Side-chain swaps in a nanobody against a DUF2971 protein

The target is a DUF2971 domain-containing protein from Pseudomonadota, possibly just one domain of it: MTEKCPTEFYRYRSLSSGASEYVERTICHNELYFAPPRSFNDPFDCRPCFSFEGTAREMDSYYQRLYRGHLPELNRAERRKEARSTRRDKGRNPTGLEAELRMQELHTEEITNNIGVLCLSANRDDILMWSHYADSHRGICLEFDGYYEFFANALEVQYQPSRPTINPFKQTRTEMMNAALLSKSEHWKYEEEWRAIQYNGGPGVYRFPPKALTGIILGAQISEPDRAKLHGWVTQRTDSLRLYQSTPSKTTFSLHVEEIDLGALLL

The starting nanobody is: QVQLQESGGGLVEAGGSLRLSCLGSGLTYLLPRRGWFRQAPGKEREFVASISLATGSTNYADSVKGRFTISRDNAKNTVYLQMSSLKPEDTAVYYCAGRSYTNRIVWGQGTQVTVSS

The two are predicted to dock like this:
Amino acid sequence: MTEKCPTEFYRYRSLSSGASEYVERTICHNELYFAPPRSFNDPFDCRPCFSFEGTAREMDSYYQRLYRGHLPELNRAERRKEARSTRRDKGRNPTGLEAELRMQELHTEEITNNIGVLCLSANRDDILMWSHYADSHRGICLEFDGYYEFFANALEVQYQPSRPTINPFKQTRTEMMNAALLSKSEHWKYEEEWRAIQYNGGPGVYRFPPKALTGIILGAQISEPDRAKLHGWVTQRTDSLRLYQSTPSKTTFSLHVEEIDLGALLL
Amino acid sequence: QVQLQESGGGLVEAGGSLRLSCLGSGLTYLLPRRGWFRQAPGKEREFVASISLATGSTNYADSVKGRFTISRDNAKNTVYLQMSSLKPEDTAVYYCAGRSYTNRIVWGQGTQVTVSS
Repeated sequence: MTEKCPTEFYRYRSLSSGASEYVERTICHNELYFAPPRSFNDPFDCRPCFSFEGTAREMDSYYQRLYRGHLPELNRAERRKEARSTRRDKGRNPTGLEAELRMQELHTEEITNNIGVLCLSANRDDILMWSHYADSHRGICLEFDGYYEFFANALEVQYQPSRPTINPFKQTRTEMMNAALLSKSEHWKYEEEWRAIQYNGGPGVYRFPPKALTGIILGAQISEPDRAKLHGWVTQRTDSLRLYQSTPSKTTFSLHVEEIDLGALLL
Repeated sequence: QVQLQESGGGLVEAGGSLRLSCLGSGLTYLLPRRGWFRQAPGKEREFVASISLATGSTNYADSVKGRFTISRDNAKNTVYLQMSSLKPEDTAVYYCAGRSYTNRIVWGQGTQVTVSS
């Protein structure tokens, strides 16, 4: 059996007063926020281990690129001289160790601050996801069609027992970022996570095509006022979507997800 | 277990009135929201009206506002739908529904309402 990308992606949301406005923007105005990884709740996420092993040529090439970006006042010859000096200091004295620590800091900062990430799940009925990200089942789960922009390019998170190691001397910027962004502890495997990534545009609000939002799943403990709020939001849309209600199974630790009509929000 | 049983359906002339009843039995306190839906042949089921047993707060579909009234009698565990100014378009099977505190919906078996022209 060949591995397949999900046809739908899911995003769990709280409807609490602080979050409600953002959910309204998503449903009514087709906006999604791509967050910087520094805001994530796992201190290991997007924070890789580093290796600084490389040949002299690899190191000199890396340091020249680094200095071109961070010291634009230096000309090519000055960059080459500075790169060689930095390489020769590596591992020999406090200055070399200091350069490696600074290099680690710069790459970690780029990964955690300058990239926008939209976290999605392939799973609409995971009880831990509902508990953690949908206000203890009082919120909702948004369904997106994987065909459309952002979602079609989402990348699967891999769950590993060990943290990723990146090597700035041997890897491209994109290779380092993907290694950092797409590896998580096995403890998070239940999330079945996929990430849409803005490498160059960075964190911020992005609009998606209205038809990409195909459904809303209501949490098992959603309140009557929030049902009414959703009714008002959904009726403002020109494009239709499907509504679902999750409820606890009578016999297992699982959820039933059943389609409901728009009018059921008013019951 | 909770069960909902409709009664009061039948044939009525356009412009006439009819009252539907929905009797709850069993653990009826599990269904704090009660309501009526209807389904005409070949159409999707649609919301008609709902009421909170605790507060008496009501909702109505636009198509029935001013003509239909939902009410409750908690002592009898019964919810009523008073229909007036009936139109042929109101012809449908009417279902009582209850929504639990976990948002599970319990349905009655339905009662036929036919409005003749």

Numbering runs sequentially along each chain, with no antibody scheme. All structures and binding effects here are computed, and none was measured.

The nanobody cradles the end of the target chain. Its F37, F47, A97 and I105 lie against target G263, A264, L266 and L267, while its R33, S50, N59 and R99 hydrogen-bond to the backbone there. R33 also forms a salt bridge with target E224, and CDR3 reaches target A220, I222 and the Q245 strand. Each trial alters the best design so far, the incumbent, which stays unless beaten.

Trial 1. G35->V with N103->K is predicted to impair binding severely. No reliable pose emerges. In CDR3, N103 hydrogen-bonds to target R227 and the backbone of A220 and I222, and lysine would bring positive charge near that arginine. Valine may also crowd target L267, which G35 in CDR1 only grazes.

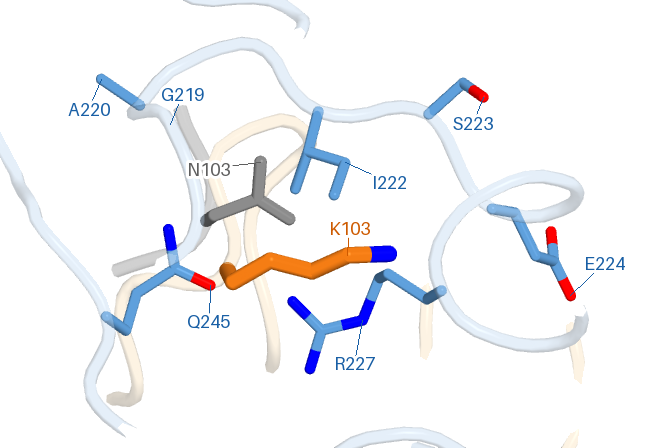
N103->K overlaid on the earlier pose near target A220, I222 and R227, with the old side chain gray, the new orange and the target blue. The close-ups each come from a single predicted structure, whose polar contacts are dashed; the discussion ignores those that don't recur across predictions.

Trial 2. With R34->M and S100->L, the design is predicted to bind better and becomes the incumbent. Position 34 in CDR1 just brushes target L267 before and after, and position 100 in CDR3 makes no lasting contact, so any effect is probably indirect. Elsewhere, binder R99 gains a salt bridge with target E224, while R33 loses its hydrogen bond to L267 and N103 its bond to R227.

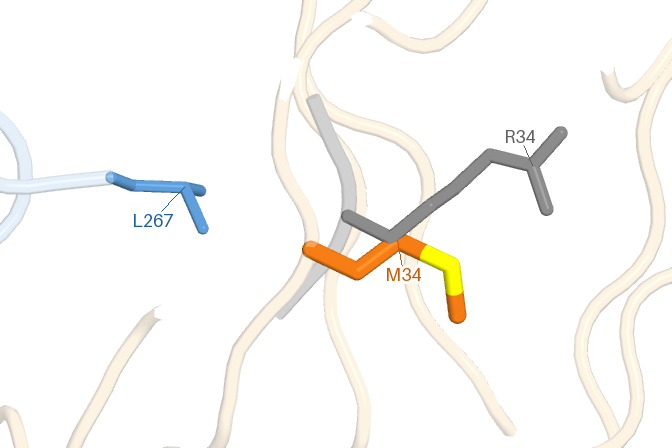
R34->M beside target L267.

Trial 3. R99->I plus N103->D is far less likely to bind, by the model. Isoleucine cannot reproduce R99's salt bridge to target E224 or its hydrogen bond to L267. Aspartate keeps asparagine's shape but lacks the donor that could serve the target backbone at A220 and I222.

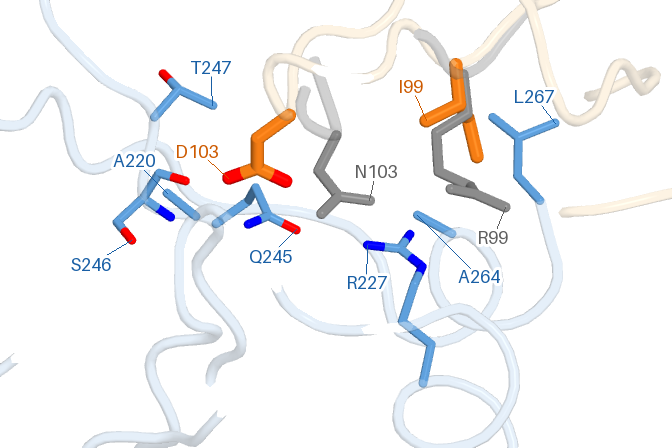
R99->I and N103->D overlaid on the earlier pose near target A220, R227 and L267.

Trial 4. R33->Y and T102->G are predicted to impair binding greatly. Tyrosine might still lie against target L267, but it gives up this CDR1 arginine's salt bridge with E224. T102 only skims target A220 and T247, though glycine there could loosen CDR3.

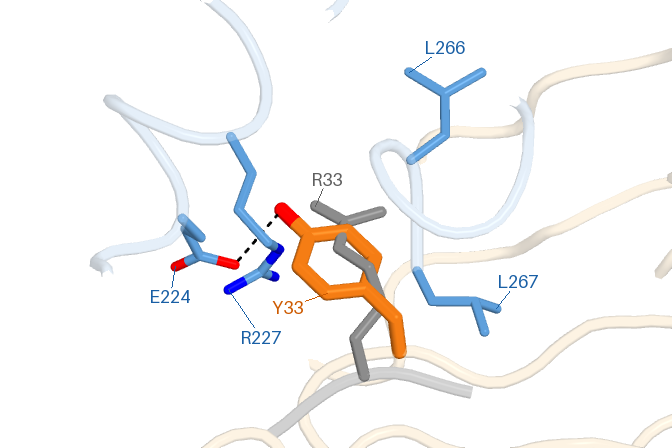
R33->Y near target E224 and L267.

Trial 5. The pair R33->K and N103->H is predicted to bind much worse. Lysine keeps the charge facing target E224 but loses arginine's reach and flat, multi-donor tip. Histidine's ring may fit poorly where asparagine meets the A220 and I222 backbone. Either could explain the lack of a dependable pose.

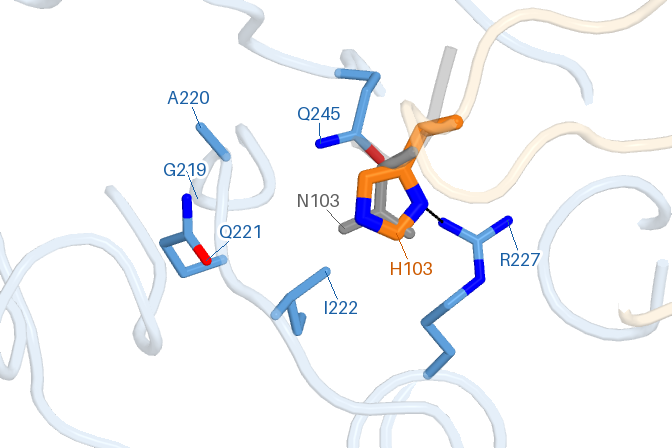
N103->H near target A220, I222 and Q245.

Trial 6. Combining R33->I with I105->F leaves the nanobody much less likely to bind, by the model. The salt bridge from position 33 to target E224 is again impossible. In CDR3, I105 rests on target L267, where a rigid aromatic ring may be too bulky.

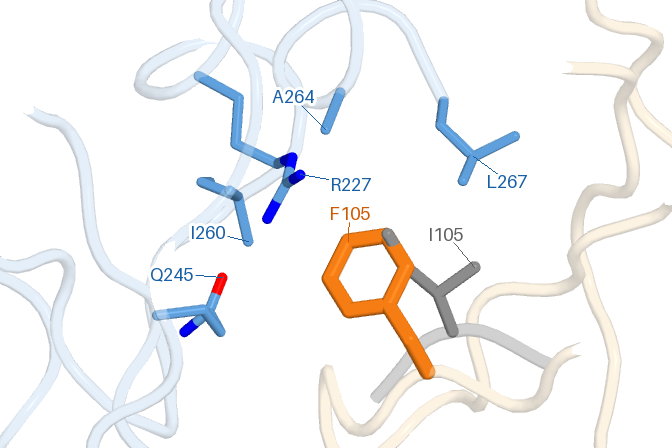
I105->F near target I260, A264 and L267.

Trial 7. For R33->G with R99->N, predicted binding is far worse. Both arginines pair with target E224 and lean on L267. Glycine and asparagine are neutral and much shorter, so they probably sacrifice charge pairing and packing together.

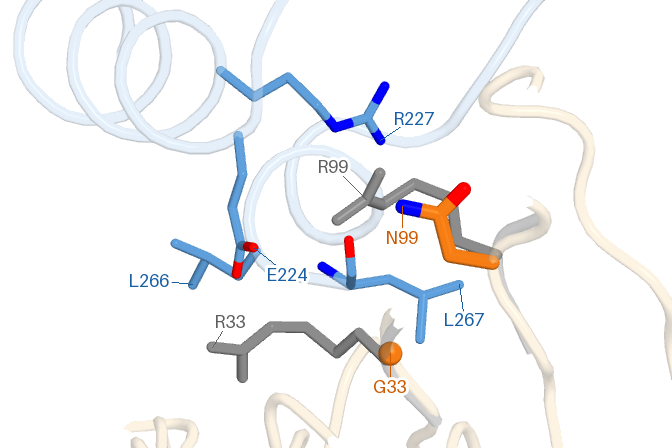
R33->G and R99->N overlaid on the earlier pose near target E224 and L267.

Trial 8. S50->Q and N103->G are predicted to impair binding sharply. S50, in CDR2, hydrogen-bonds to the backbone of target L266, and glutamine may be too long for that spot. Glycine leaves no side chain to engage target A220, I222 or Q245.

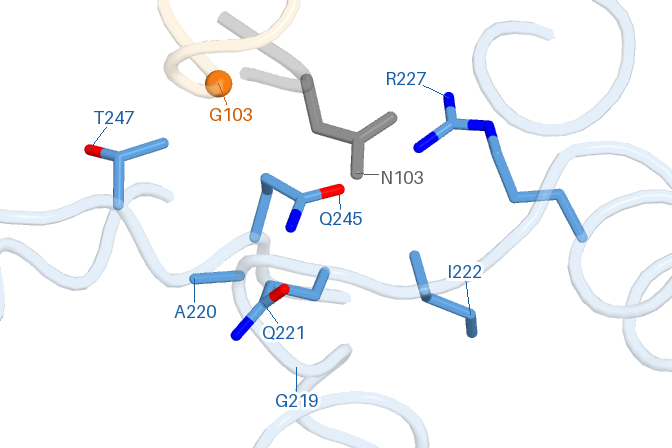
N103->G overlaid on the earlier pose near target A220, I222 and Q245.

Trial 9. G98->L with T102->V is predicted to bind far worse. Both original CDR3 residues make only glancing contact, G98 with target L267 and T102 with A220 and T247, so lost contacts explain little. Valine is about threonine's size, whereas replacing glycine with leucine could cause crowding or distort the loop.

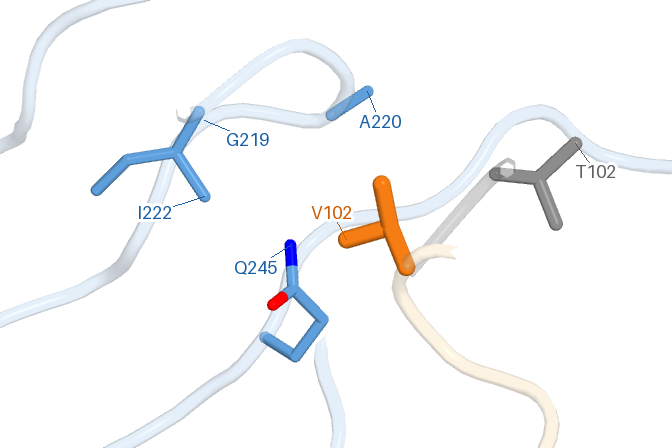
T102->V near target A220, I222 and Q245.

Trial 10. After N59->H and R99->K, the design is far less likely to bind, by the model. N59, in CDR2, rests on target L266 and hydrogen-bonds to its backbone, an arrangement histidine may not match. Lysine preserves R99's charge but may not span target E224 and L267 as arginine does.

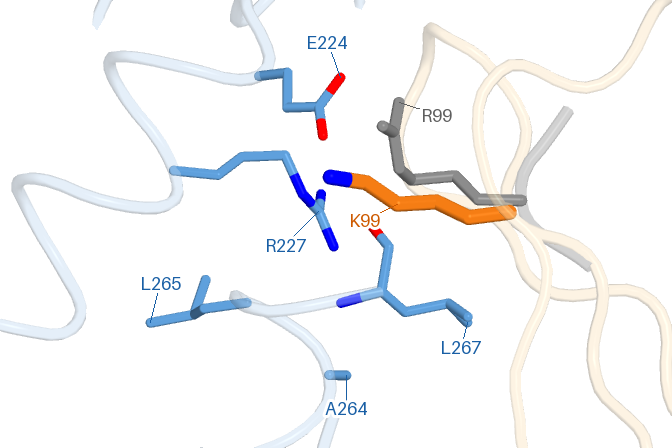
R99->K overlaid on the earlier pose near target E224, R227 and L267.

Trial 11. A97->L together with R99->L is predicted to impair binding heavily. A97 in CDR3 already touches target L267, so leucine may overfill the space. Removing R99 relieves a like-charge approach to target R227, but forfeits the polar links to E224 and L267.

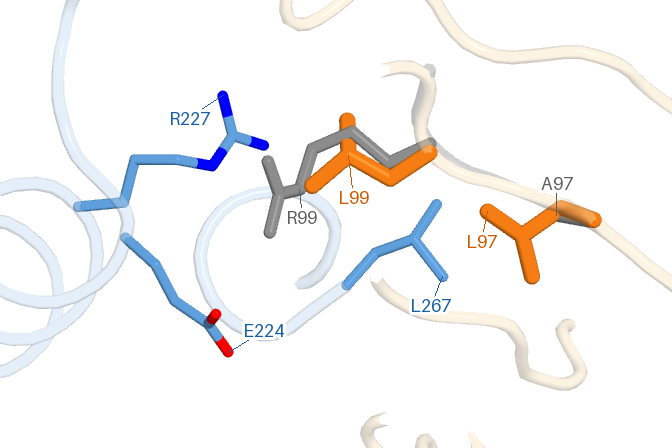
A97->L and R99->L overlaid on the earlier pose near target E224, R227 and L267.

Trial 12. The variant carrying S50->A and N59->F is predicted to bind much worse. Both original residues hydrogen-bond to the backbone of target L266, and neither new side chain can. The phenyl ring's bulk may matter too.

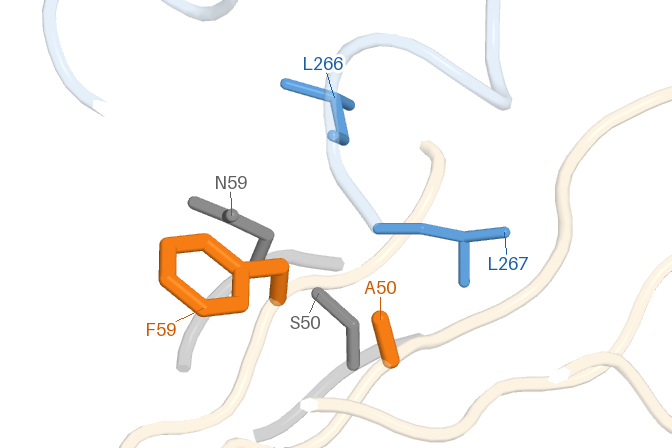
S50->A and N59->F beside target L266 and L267.

Trial 13. G35->F plus R104->K makes binding far less likely, by the model. As with valine earlier, a side chain at position 35 may intrude on target L267. In CDR3, lysine could also disturb R104's hydrogen bond to target T247.

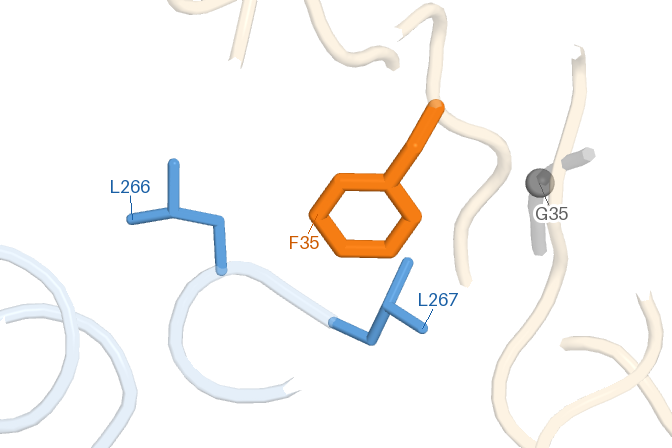
G35->F beside target L266 and L267.

Trial 14. S50->V and I105->L are predicted to improve binding, and both enter the incumbent. Valine still touches target L267 but drops the hydrogen bond to L266, and binder N59 lets go of L266 too. L105 rests on target I260 instead of L267, plausibly a better hydrophobic fit. Binder R99 trades its E224 salt bridge for hydrogen bonds to Q245 and the A264 backbone, while R33 nears the like-charged R227. Neither swap can be credited alone.

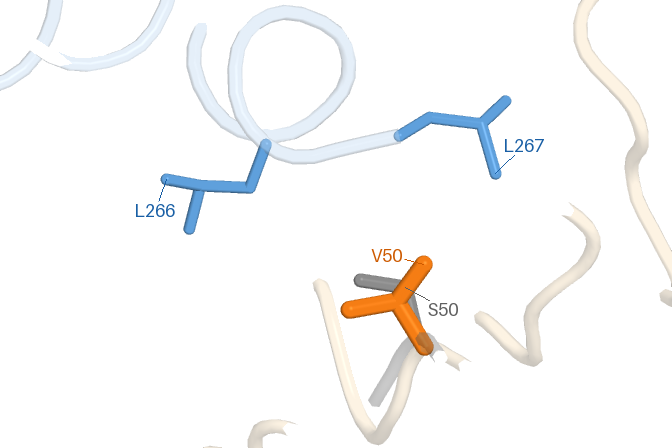
S50->V beside target L266 and L267.

Trial 15. With P32->S and V50->S, the design is more likely to bind, by the model, and takes over as incumbent. The restored serine hydrogen-bonds to the L266 backbone again, and binder N59 regains its hold there. R104 bonds to target T247, while R33 eases away from R227 and loses a backbone bond to L266. Position 32 in CDR1 has no stable contact either way, so its contribution is unclear.

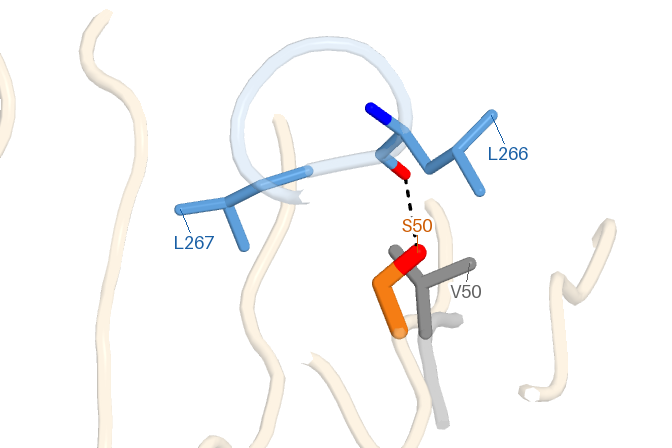
V50->S beside target L266 and L267.

The best design overall carries P32->S, R34->M, S100->L and I105->L. It has a confidently modelled interface and is predicted to bind far better than the start: QVQLQESGGGLVEAGGSLRLSCLGSGLTYLLSRMGWFRQAPGKEREFVASISLATGSTNYADSVKGRFTISRDNAKNTVYLQMSSLKPEDTAVYYCAGRLYTNRLVWGQGTQVTVSS

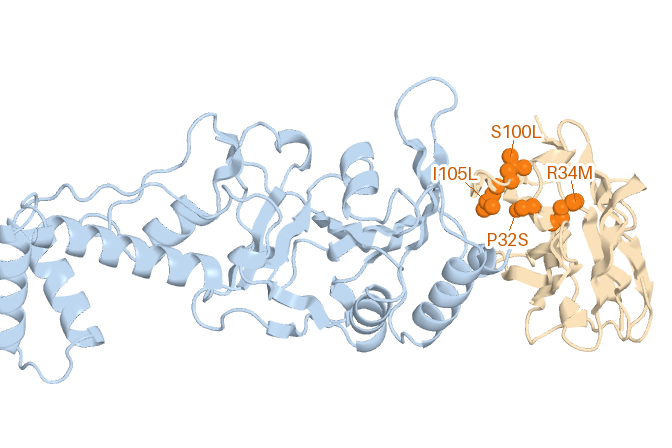
The final complex, with the target pale blue, the binder pale orange and side chains differing from the start as orange spheres.

Against this target, the predictions favor a snug hydrophobic cradle for the chain end, edged with polar groups. Binder F37, F47 and A97 cover the stretch from target G263 to L267, and L105 meets I260. S50 and N59 supply compact hydrogen-bonding side chains for the L266 backbone, although valine is tolerated at 50 alongside L105. Long, positive arginines suit position 33 facing target E224, position 99 facing Q245 and the terminal backbone, position 104 at T247, and framework position 45 opposite D261. N103 offers a neutral amide to R227 and the A220 and I222 backbone.

The predictions disfavor added bulk at binder G35, A97 and G98, and replacing R33, R99 or N103, even with similar residues. Because every swap came with a partner, these cautions are inferences rather than isolated effects.